The target is subtilisin inhibitor 1 from Solanoideae.

Target sequence: MESEKCQCSQYQQYKYNEKSPKTWPELVGLLGDEAAKVIQAEIPNLQIIQIIHPPWALTQDLRDSRVRILVDRFNRVSMPPSIG

Starting antibody Fv sequence: VH: QVQLVQSGAEVKKPGASVKVSCKAFGYTFIRFFIHWVRQAPGQGLEWVGWIFPKIGYANYAQKFQGRVTMTRDTSISTAYMELSRLRSDDTAVYYCARKGKDSFDLAIWGQGTMVTVSS VL: DIQMTQSPSSVSASVGDRVTIACRASESISKYLNWYQQRPGKAPQLLIYAASNLQSGVPSRFSGSGSGTDFTLTINSLQPEDFATYYCQQQFSSNLTFGGGTKLEIK

The predicted pose of the binder on its target:
């Protein structure tokens, strides 16, 4: 676990937080690509941004430094993107 | 193993509100959408909406916009559906449901909560 | 919303008969169509997901087919326990919709 000491400060603001999940409610209704650009600009070191098209096939894991953007069949953000 | 357990039957007067609970067991509550589906006596199934417990965001069928609110309490793995300004045609069994682990469906259902609206 | 039209609304049949129930979507839903069986007083039970995949424990006399807008549920050699109401439901959209149901009654 020694690598976590060097990585902890860089990942803490991107960690999934169940009590206070980081979300982007203002992005609902944007095109998925535009929402991804906004999120990447806000968090330049974010490791994973995924656009998920219907039907939403989400893996059941939770990940730090990941945002999944769920879009509707018209490619518009359907719910607030969130870390995790 | 995976189970959804709902609150008991309710009798309400027109104009009141009702709040039905759905407690999840045997899985990580925040990872799956909870759907709400109702069925009036002798009628078909009607989707009311879903909530994503991870972030507490809900999406409602157009028919229920403005009268339904879906919430959850992640600390007790429980989803809620509140329906306001009740009328007699809201009399129904209300179900919560979740998809199967590896499929896009409603594989897991609560036992249902009968809500009766009568004068 | 994607409208689901189910036909017939009811059917009378005898044990041993073959029954086919149709479901039509107002727009393409690919294969994301599910079938449920509901016995009186019980919650619905998933029979078929993704148009043609039998849920675990469902007898092989049930089968599903179709894609796009037109789907069918077929029950070969009806058994007494099959007299129930059947619903189709699309899972392609974020807003789920059900068909109106088909009540299968004993003749």
């Amino acid at each position: 676990m020694e690598s976590e000491k060097c990585q902890c400060s860089q990942y803490q603001q991107y960690k999934y937080n169940e009590k206070s999940p980081k979300t982007w409610p203002e992005l609902v209704g944007l095109l998925g690509d535009e929402a991804a650009k906004v999120i990447q600009a806000e968090i330049p070191n974010l490791q994973i941004i995924q656009i998920i098209h219907p039907p939403w096939a989400l893996t059941q894991d939770l990940r730090d430094s990941r945002v999944r953007i769920l879009v509707d069949r018209f490619n518009r953000v359907s719910m607030p993107p969130s870390i995790g | 193993q995976v189970q959804l357990v709902q609150s008991g039957a309710e009798v309400k007067k027109p104009g009141a509100s009702v709040k039905v609970s759905c407690k999840a067991f045997g899985y990580t509550f925040i990872r799956f959408f909870i759907h709400w589906v109702r069925q009036a006596p002798g009628q078909g199934l009607e989707w009311v909406g879903w909530i994503f417990p991870k972030i507490g965001y809900a999406n409602y069928a157009q028919k229920f916009q403005g009268r339904v609110t879906m919430t959850r309490d992640t600390s007790i793995s429980t989803a809620y559906m509140e329906l306001s300004r009740l009328r007699s045609d809201d009399t129904a069994v209300y179900y919560c449901a979740r998809k199967g682990k590896d499929s896009f469906d409603l594989a897991i259902w609560g036992q249902g909560t009968m809500v009766t609206v009568s004068s | 919303d994607i409208q689901m039209t189910q036909s017939p609304s009811s059917v009378s049949a005898s044990v041993g008969d073959r029954v086919t129930i149709a479901c039509r979507a107002s727009e393409s839903i690919s294969k994301y169509l599910n079938w449920y069986q509901q016995r009186p007083g019980k919650a619905p039970q998933l029979l078929i997901y993704a148009a043609s995949n039998l849920q675990s424990g469902v007898p092989s006399r049930f089968s599903g087919s179709g894609s796009g807008t037109d789907f069918t549920l077929t029950i070969n050699s009806l058994q007494p326990e099959d007299f129930a109401t059947y619903y189709c439901q699309q899972q392609f959209s974020s807003n789920l919709t059900f068909g109106g149901g088909t009540k299968l009654e004993i003749k």

Every structure and binding change we discuss is a computational prediction, and none has been measured.

## Variant 1

It would seem that H:Arg31Tyr leaves predicted affinity for the target far lower. (H: and L: mark the binder's heavy and light chains, each numbered sequentially; target residues have no prefix.) The arginine, in CDR-H1, rests against Gln60 and hydrogen-bonds to its backbone. With tyrosine, the binder cannot be placed reliably, so we have no new contacts to explain the drop. We keep the starting design.

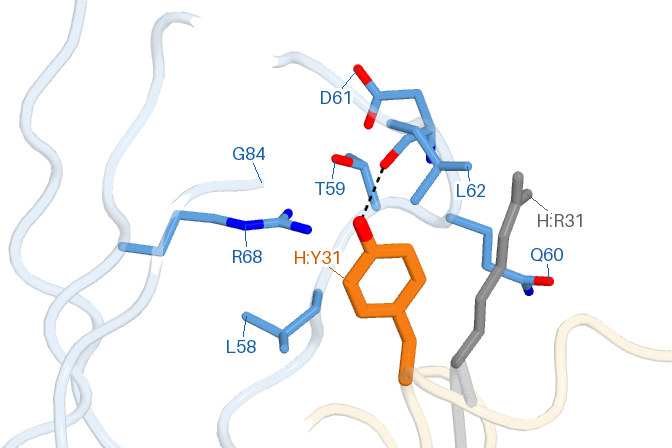
H:Arg31Tyr near Gln60, Asp61 and Leu62, with the old side chain gray, the new one orange and target residues blue. These views use one predicted model apiece and draw its polar contacts as dashes; the discussion ignores those that don't recur across predictions.

## Variant 2

Carrying L:Ser93Asp, the antibody is predicted to be a stronger binder than the starting design. In CDR-L3, serine's hydrogen bond to Arg73 becomes a salt bridge with side-chain packing, and H:Phe33 also reaches Leu70. Pairing opposite charges is the likely benefit. We carry this mutation forward.

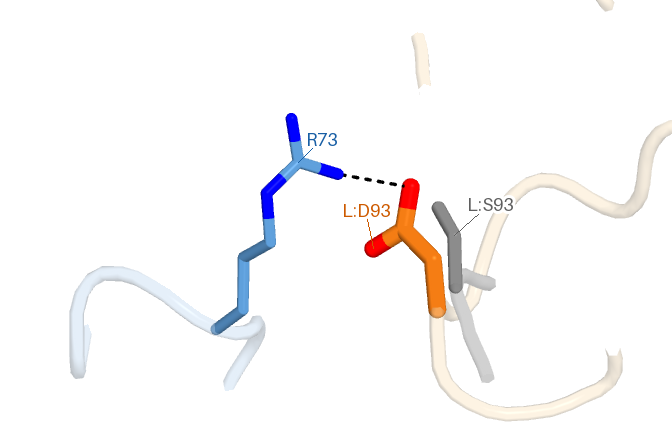
L:Ser93Asp beside target Arg73.

## Variant 3

With H:Arg31Ser, the modelled complex appears about as stable as the best design so far. Serine keeps both the packing and the backbone hydrogen bond with Gln60, suggesting that neither requires arginine's charge. Elsewhere, H:Phe52 gains Leu58, while H:Ile30 loses Glu18 and H:Lys54 loses Leu62. We stay with arginine.

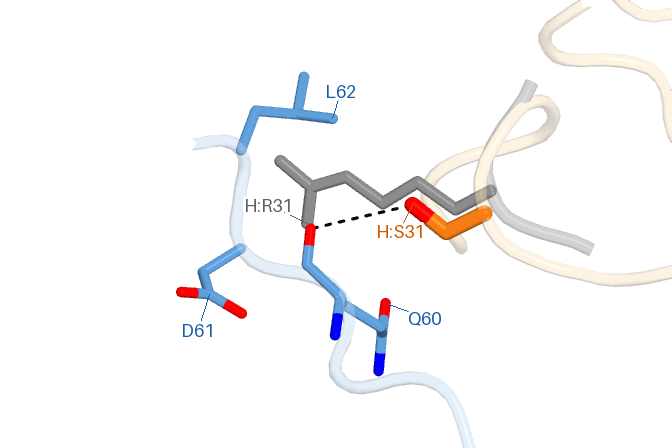
H:Arg31Ser with target Gln60, Asp61 and Leu62.

## Variant 4

Within the binder, combining L:Phe92Asn and L:Asp93Glu hardly alters predicted affinity. Glutamate preserves the salt bridge to Arg73, but where phenylalanine lay against that arginine, asparagine only grazes it and Pro54. New contacts may compensate: H:Lys99 hydrogen-bonds to the Trp56 backbone, and L:Gln91 meets Pro55. We keep neither mutation.

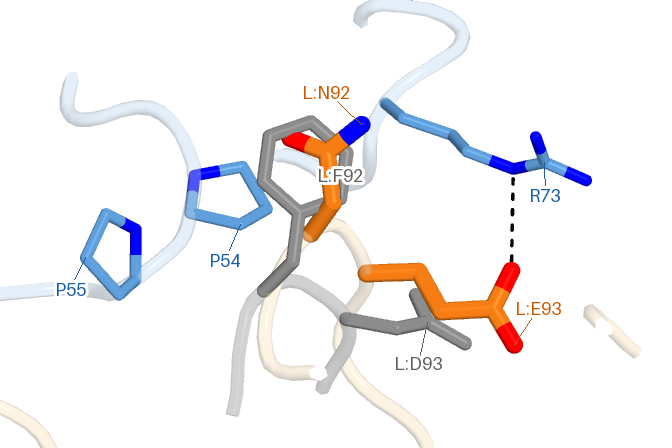
L:Phe92Asn and L:Asp93Glu around target Pro54, Pro55 and Arg73.

## Variant 5

It seems from the prediction that the variant with H:Tyr57Arg and L:Ser94Tyr binds far less strongly than the best design so far. Beforehand, H:Tyr57 in CDR-H2 covers Met79 and Pro80, and L:Ser94 touches Trp56. Afterwards, no dependable binding arrangement emerges. A charge on nonpolar surface or crowding near Trp56 could be responsible, but we cannot separate them, and we drop both mutations.

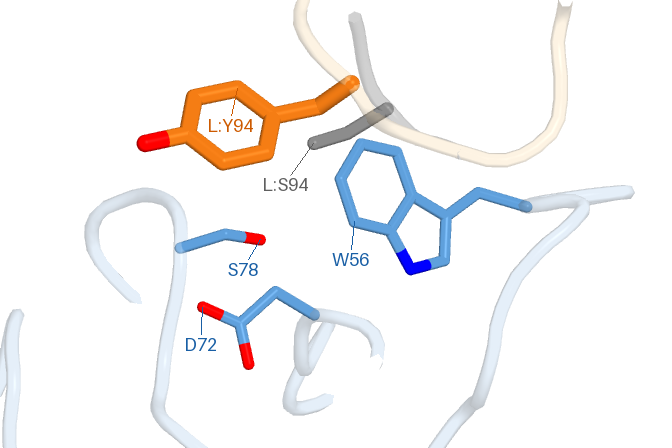
L:Ser94Tyr among target Trp56, Asp72 and Ser78.

## Variant 6

It would seem that H:Lys54Arg leaves computed affinity higher. This CDR-H2 position still touches Leu62 and hydrogen-bonds to Ser82 and the Ile83 backbone, while trading Tyr16 for Pro21. The charge is unchanged, so arginine's broad, flat guanidinium group may simply fit these partners better. We carry it forward alongside L:Asp93.

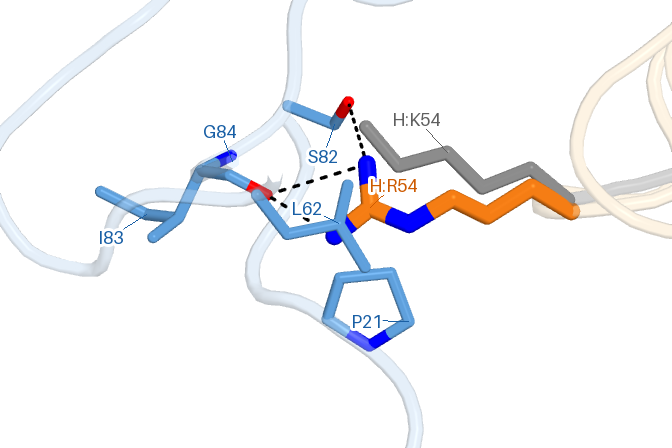
H:Lys54Arg near target Pro21, Leu62, Ser82 and Ile83, with the old binder laid onto the new pose.

## Variant 7

Carrying L:Ser94Val, the antibody is expected to bind much like the best design so far. Valine keeps the Trp56 contact and adds Asp72, but neighboring L:Asp93 loses its packing against Arg73. The gain and loss may cancel, and we keep serine.

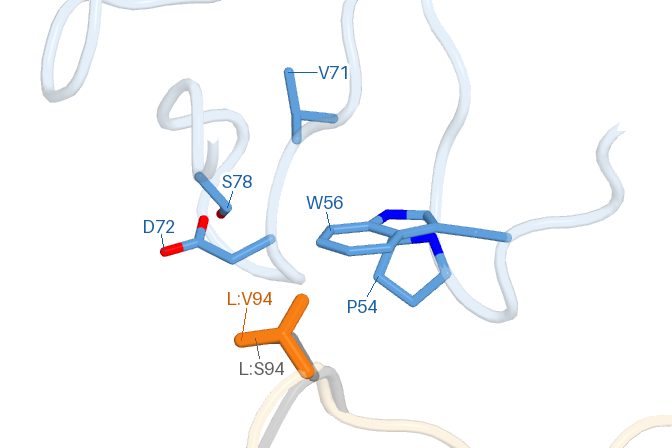
L:Ser94Val with target Trp56, Asp72 and Ser78.

## Variant 8

With H:Phe52Thr, the modelled complex appears less stable than the best design so far. Threonine still touches Met79 from CDR-H2, but H:Phe33 no longer does. The cost may therefore be indirect, through altered packing around the methionine. We set this variant aside.

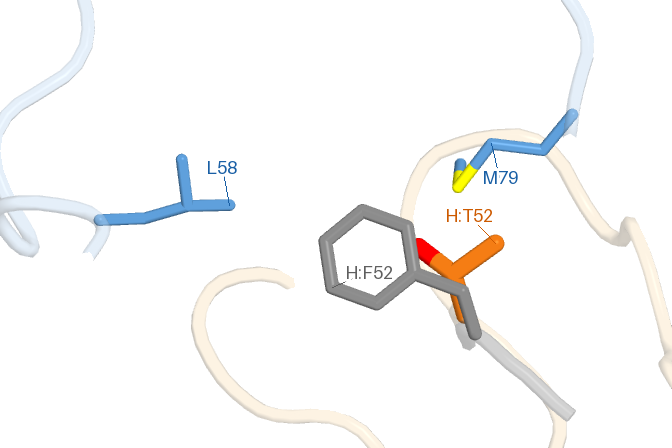
H:Phe52Thr beside target Leu58 and Met79.

## Variant 9

Within the binder, combining H:Ile55Asn and L:Asp93Ser sharply decreases predicted affinity. We remove an isoleucine that sits against Thr23, Met79 and Pro80, along with a salt bridge to Arg73, and the binder's placement becomes uncertain. Variant 2 suggests that returning to serine costs something; a polar asparagine on that largely nonpolar patch may cost more. Neither mutation stays.

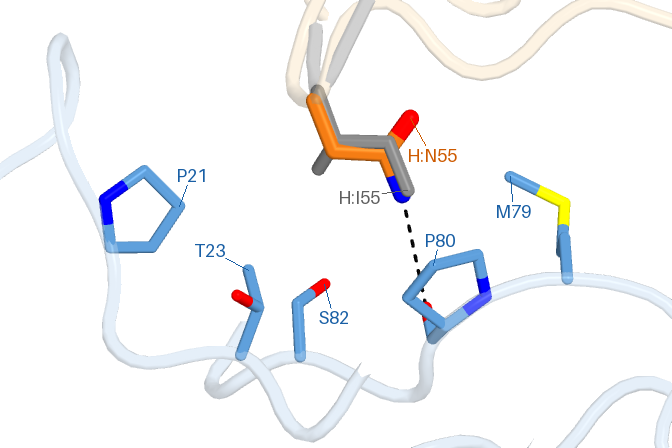
H:Ile55Asn near target Thr23, Met79 and Pro80.

## Variant 10

It would seem that H:Tyr57Gln leaves predicted affinity far lower. Notice that glutamine touches Met79 and Pro80 just as tyrosine does, so the partners alone don't explain this. A flat aromatic ring probably covers methionine and proline better than a flexible, polar amide. We keep tyrosine.

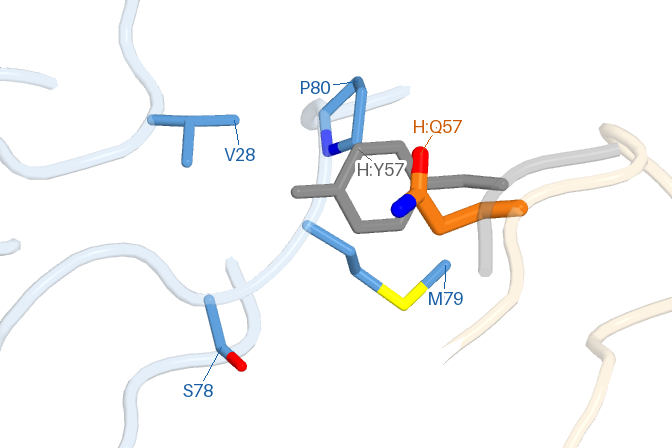
H:Tyr57Gln with target Val28, Ser78, Met79 and Pro80.

## Variant 11

Carrying H:Phe33Val, the antibody is predicted to be a much weaker binder than the best design so far. The CDR-H1 phenylalanine spans Trp56 and Met79, whereas valine makes no lasting contact, presumably because it is too short. Elsewhere, H:Ile30 picks up Lys19 and L:Asp93 loses its packing against Arg73. Phenylalanine stays.

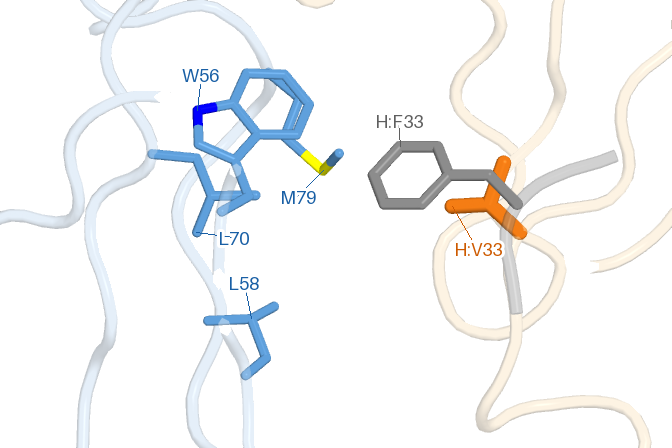
H:Phe33Val among target Trp56, Leu58, Leu70 and Met79.

## Variant 12

With L:Asp93Asn, the computed complex appears less stable than the best design so far. Asparagine is nearly aspartate's shape but neutral: the salt bridge disappears, leaving only glancing contact with Pro54 and Arg73. Taken with the serine and glutamate variants, this points to negative charge as the useful feature. We keep aspartate.

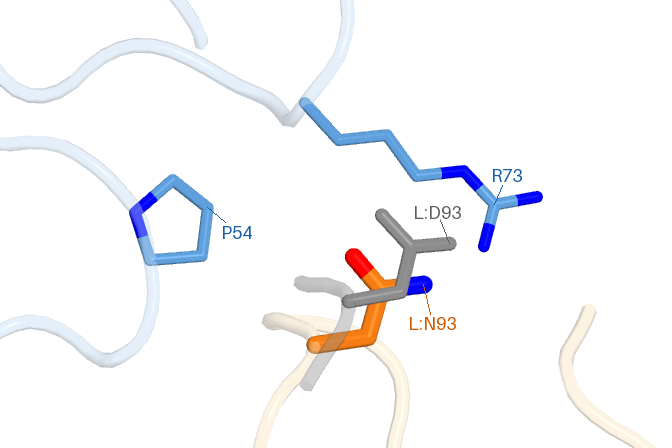
L:Asp93Asn beside target Pro54 and Arg73.

## Variant 13

Within the binder, pairing H:Arg54Lys with H:Ile55Phe greatly decreases predicted affinity. Arginine's hydrogen bonds to Ser82 and Ile83 and isoleucine's fit against Thr23, Met79 and Pro80 give way to a complex too uncertain to interpret. Lysine already compares poorly in variant 6, and phenylalanine may be too bulky, though its own effect is not isolated. We discard both.

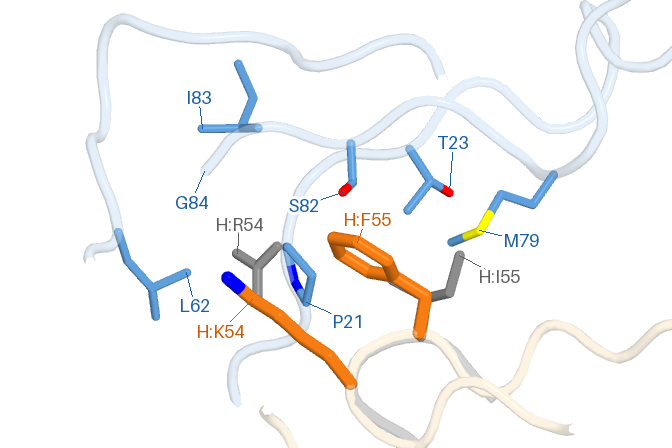
H:Arg54Lys and H:Ile55Phe near target Pro21, Thr23, Met79 and Ser82, with the variant laid onto the earlier design's pose.

## Variant 14

It seems that the H:Arg31Tyr variant, as modelled now, binds more strongly than the best design so far. Tyrosine gives up the backbone hydrogen bond to Gln60 but lies along Gln60, Asp61 and Leu62, while H:Phe52 gains Leu58. Broader packing plausibly accounts for the gain.

Recall that this same mutation fares very badly in variant 1. The binder has since acquired L:Asp93 and H:Arg54, which may anchor it well enough for the ring to settle. We carry tyrosine forward.

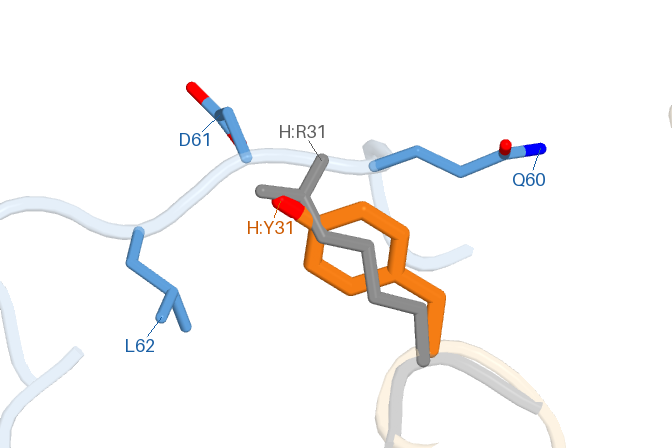
H:Arg31Tyr along target Gln60, Asp61 and Leu62, with the old binder laid onto the new pose.

## Variant 15

It would seem that H:Tyr27Arg leaves predicted affinity about where it was. This CDR-H1 tyrosine only brushes Tyr14, and arginine finds no consistent partner, so there is probably little at stake here. We keep tyrosine.

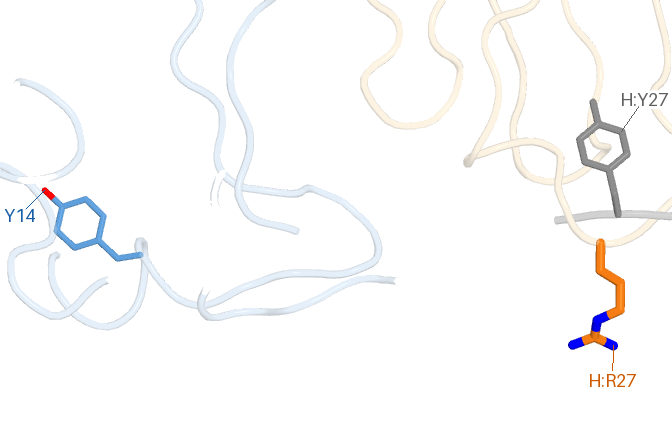
H:Tyr27Arg near target Tyr14.

## Variant 16

Carrying H:Lys101Ser, the antibody is expected to bind about as well as the best design so far. By now this CDR-H3 lysine merely skims Gln60, which may be why it is dispensable. Serine makes no persistent contact, and H:Ile55 loses Thr23. We leave lysine in place.

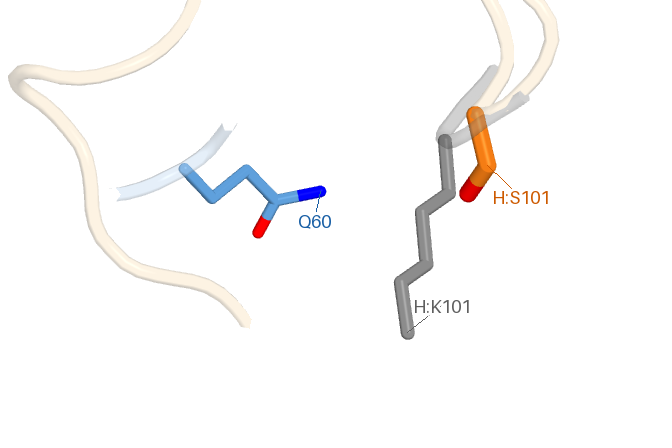
H:Lys101Ser near target Gln60.

## Variant 17

With H:Phe52Glu and L:Ser94Val, the modelled complex appears more stable than the best design so far. Glutamate retains Met79 but gives up Leu58, while valine retains Trp56 and adds Asp72. These contacts don't clearly explain the gain. Valine alone makes little difference in an earlier background, and glutamate is never tried alone, so the credit belongs to the pair. We keep both.

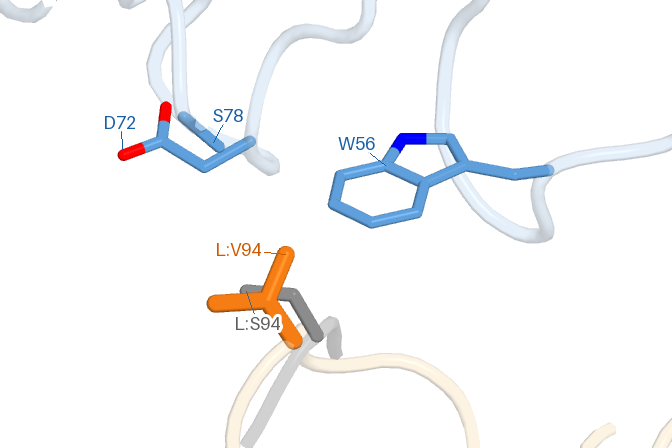
L:Ser94Val among target Trp56, Asp72 and Ser78.

## What this target wants

Variant 17 is the best design overall, predicted to bind far better than the start, and its interface is modelled with confidence. It carries H:Arg31Tyr, H:Phe52Glu, H:Lys54Arg, L:Ser93Asp and L:Ser94Val.

Final sequence: VH: QVQLVQSGAEVKKPGASVKVSCKAFGYTFIYFFIHWVRQAPGQGLEWVGWIEPRIGYANYAQKFQGRVTMTRDTSISTAYMELSRLRSDDTAVYYCARKGKDSFDLAIWGQGTMVTVSS VL: DIQMTQSPSSVSASVGDRVTIACRASESISKYLNWYQQRPGKAPQLLIYAASNLQSGVPSRFSGSGSGTDFTLTINSLQPEDFATYYCQQQFDVNLTFGGGTKLEIK

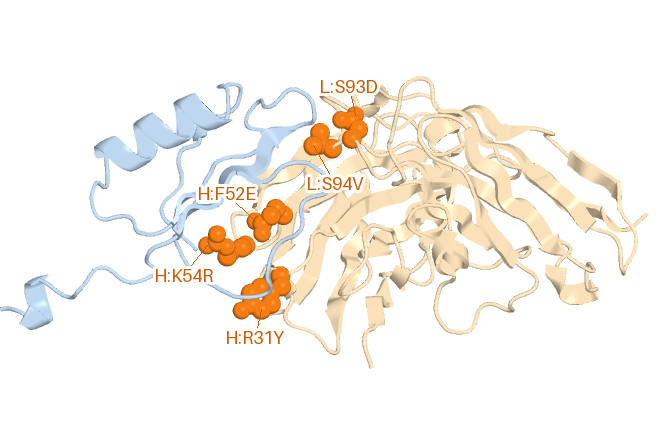
The whole final complex, with the target pale blue, the binder pale orange and side chains that differ from the start as orange spheres.

So what do the predictions favor? First, they favor nonpolar cover for Trp56, Met79 and Pro80, supplied by the rings of H:Phe33, H:Trp50 and H:Tyr57 together with H:Ile55. H:Phe104 and L:Tyr32 extend that cover to Pro55, though they, like H:Trp50, are never varied.

Second, they favor matched polar partners around that patch: a negative charge at L:93, joining L:Glu27 against Arg73, and arginine at H:54, hydrogen-bonding to Ser82 and the Ile83 backbone. With those in place, they favor tyrosine at H:31 along Gln60 to Leu62, and glutamate at H:52 paired with valine at L:94.

They argue against removing the rings at H:33 or H:57, neutralizing L:93, or putting threonine at H:52. Replacing H:Ile55 or putting tyrosine at L:94 also looks risky, although that evidence comes only from paired mutations. And as H:31 shows us, a side chain's predicted value can depend on the rest of the binder.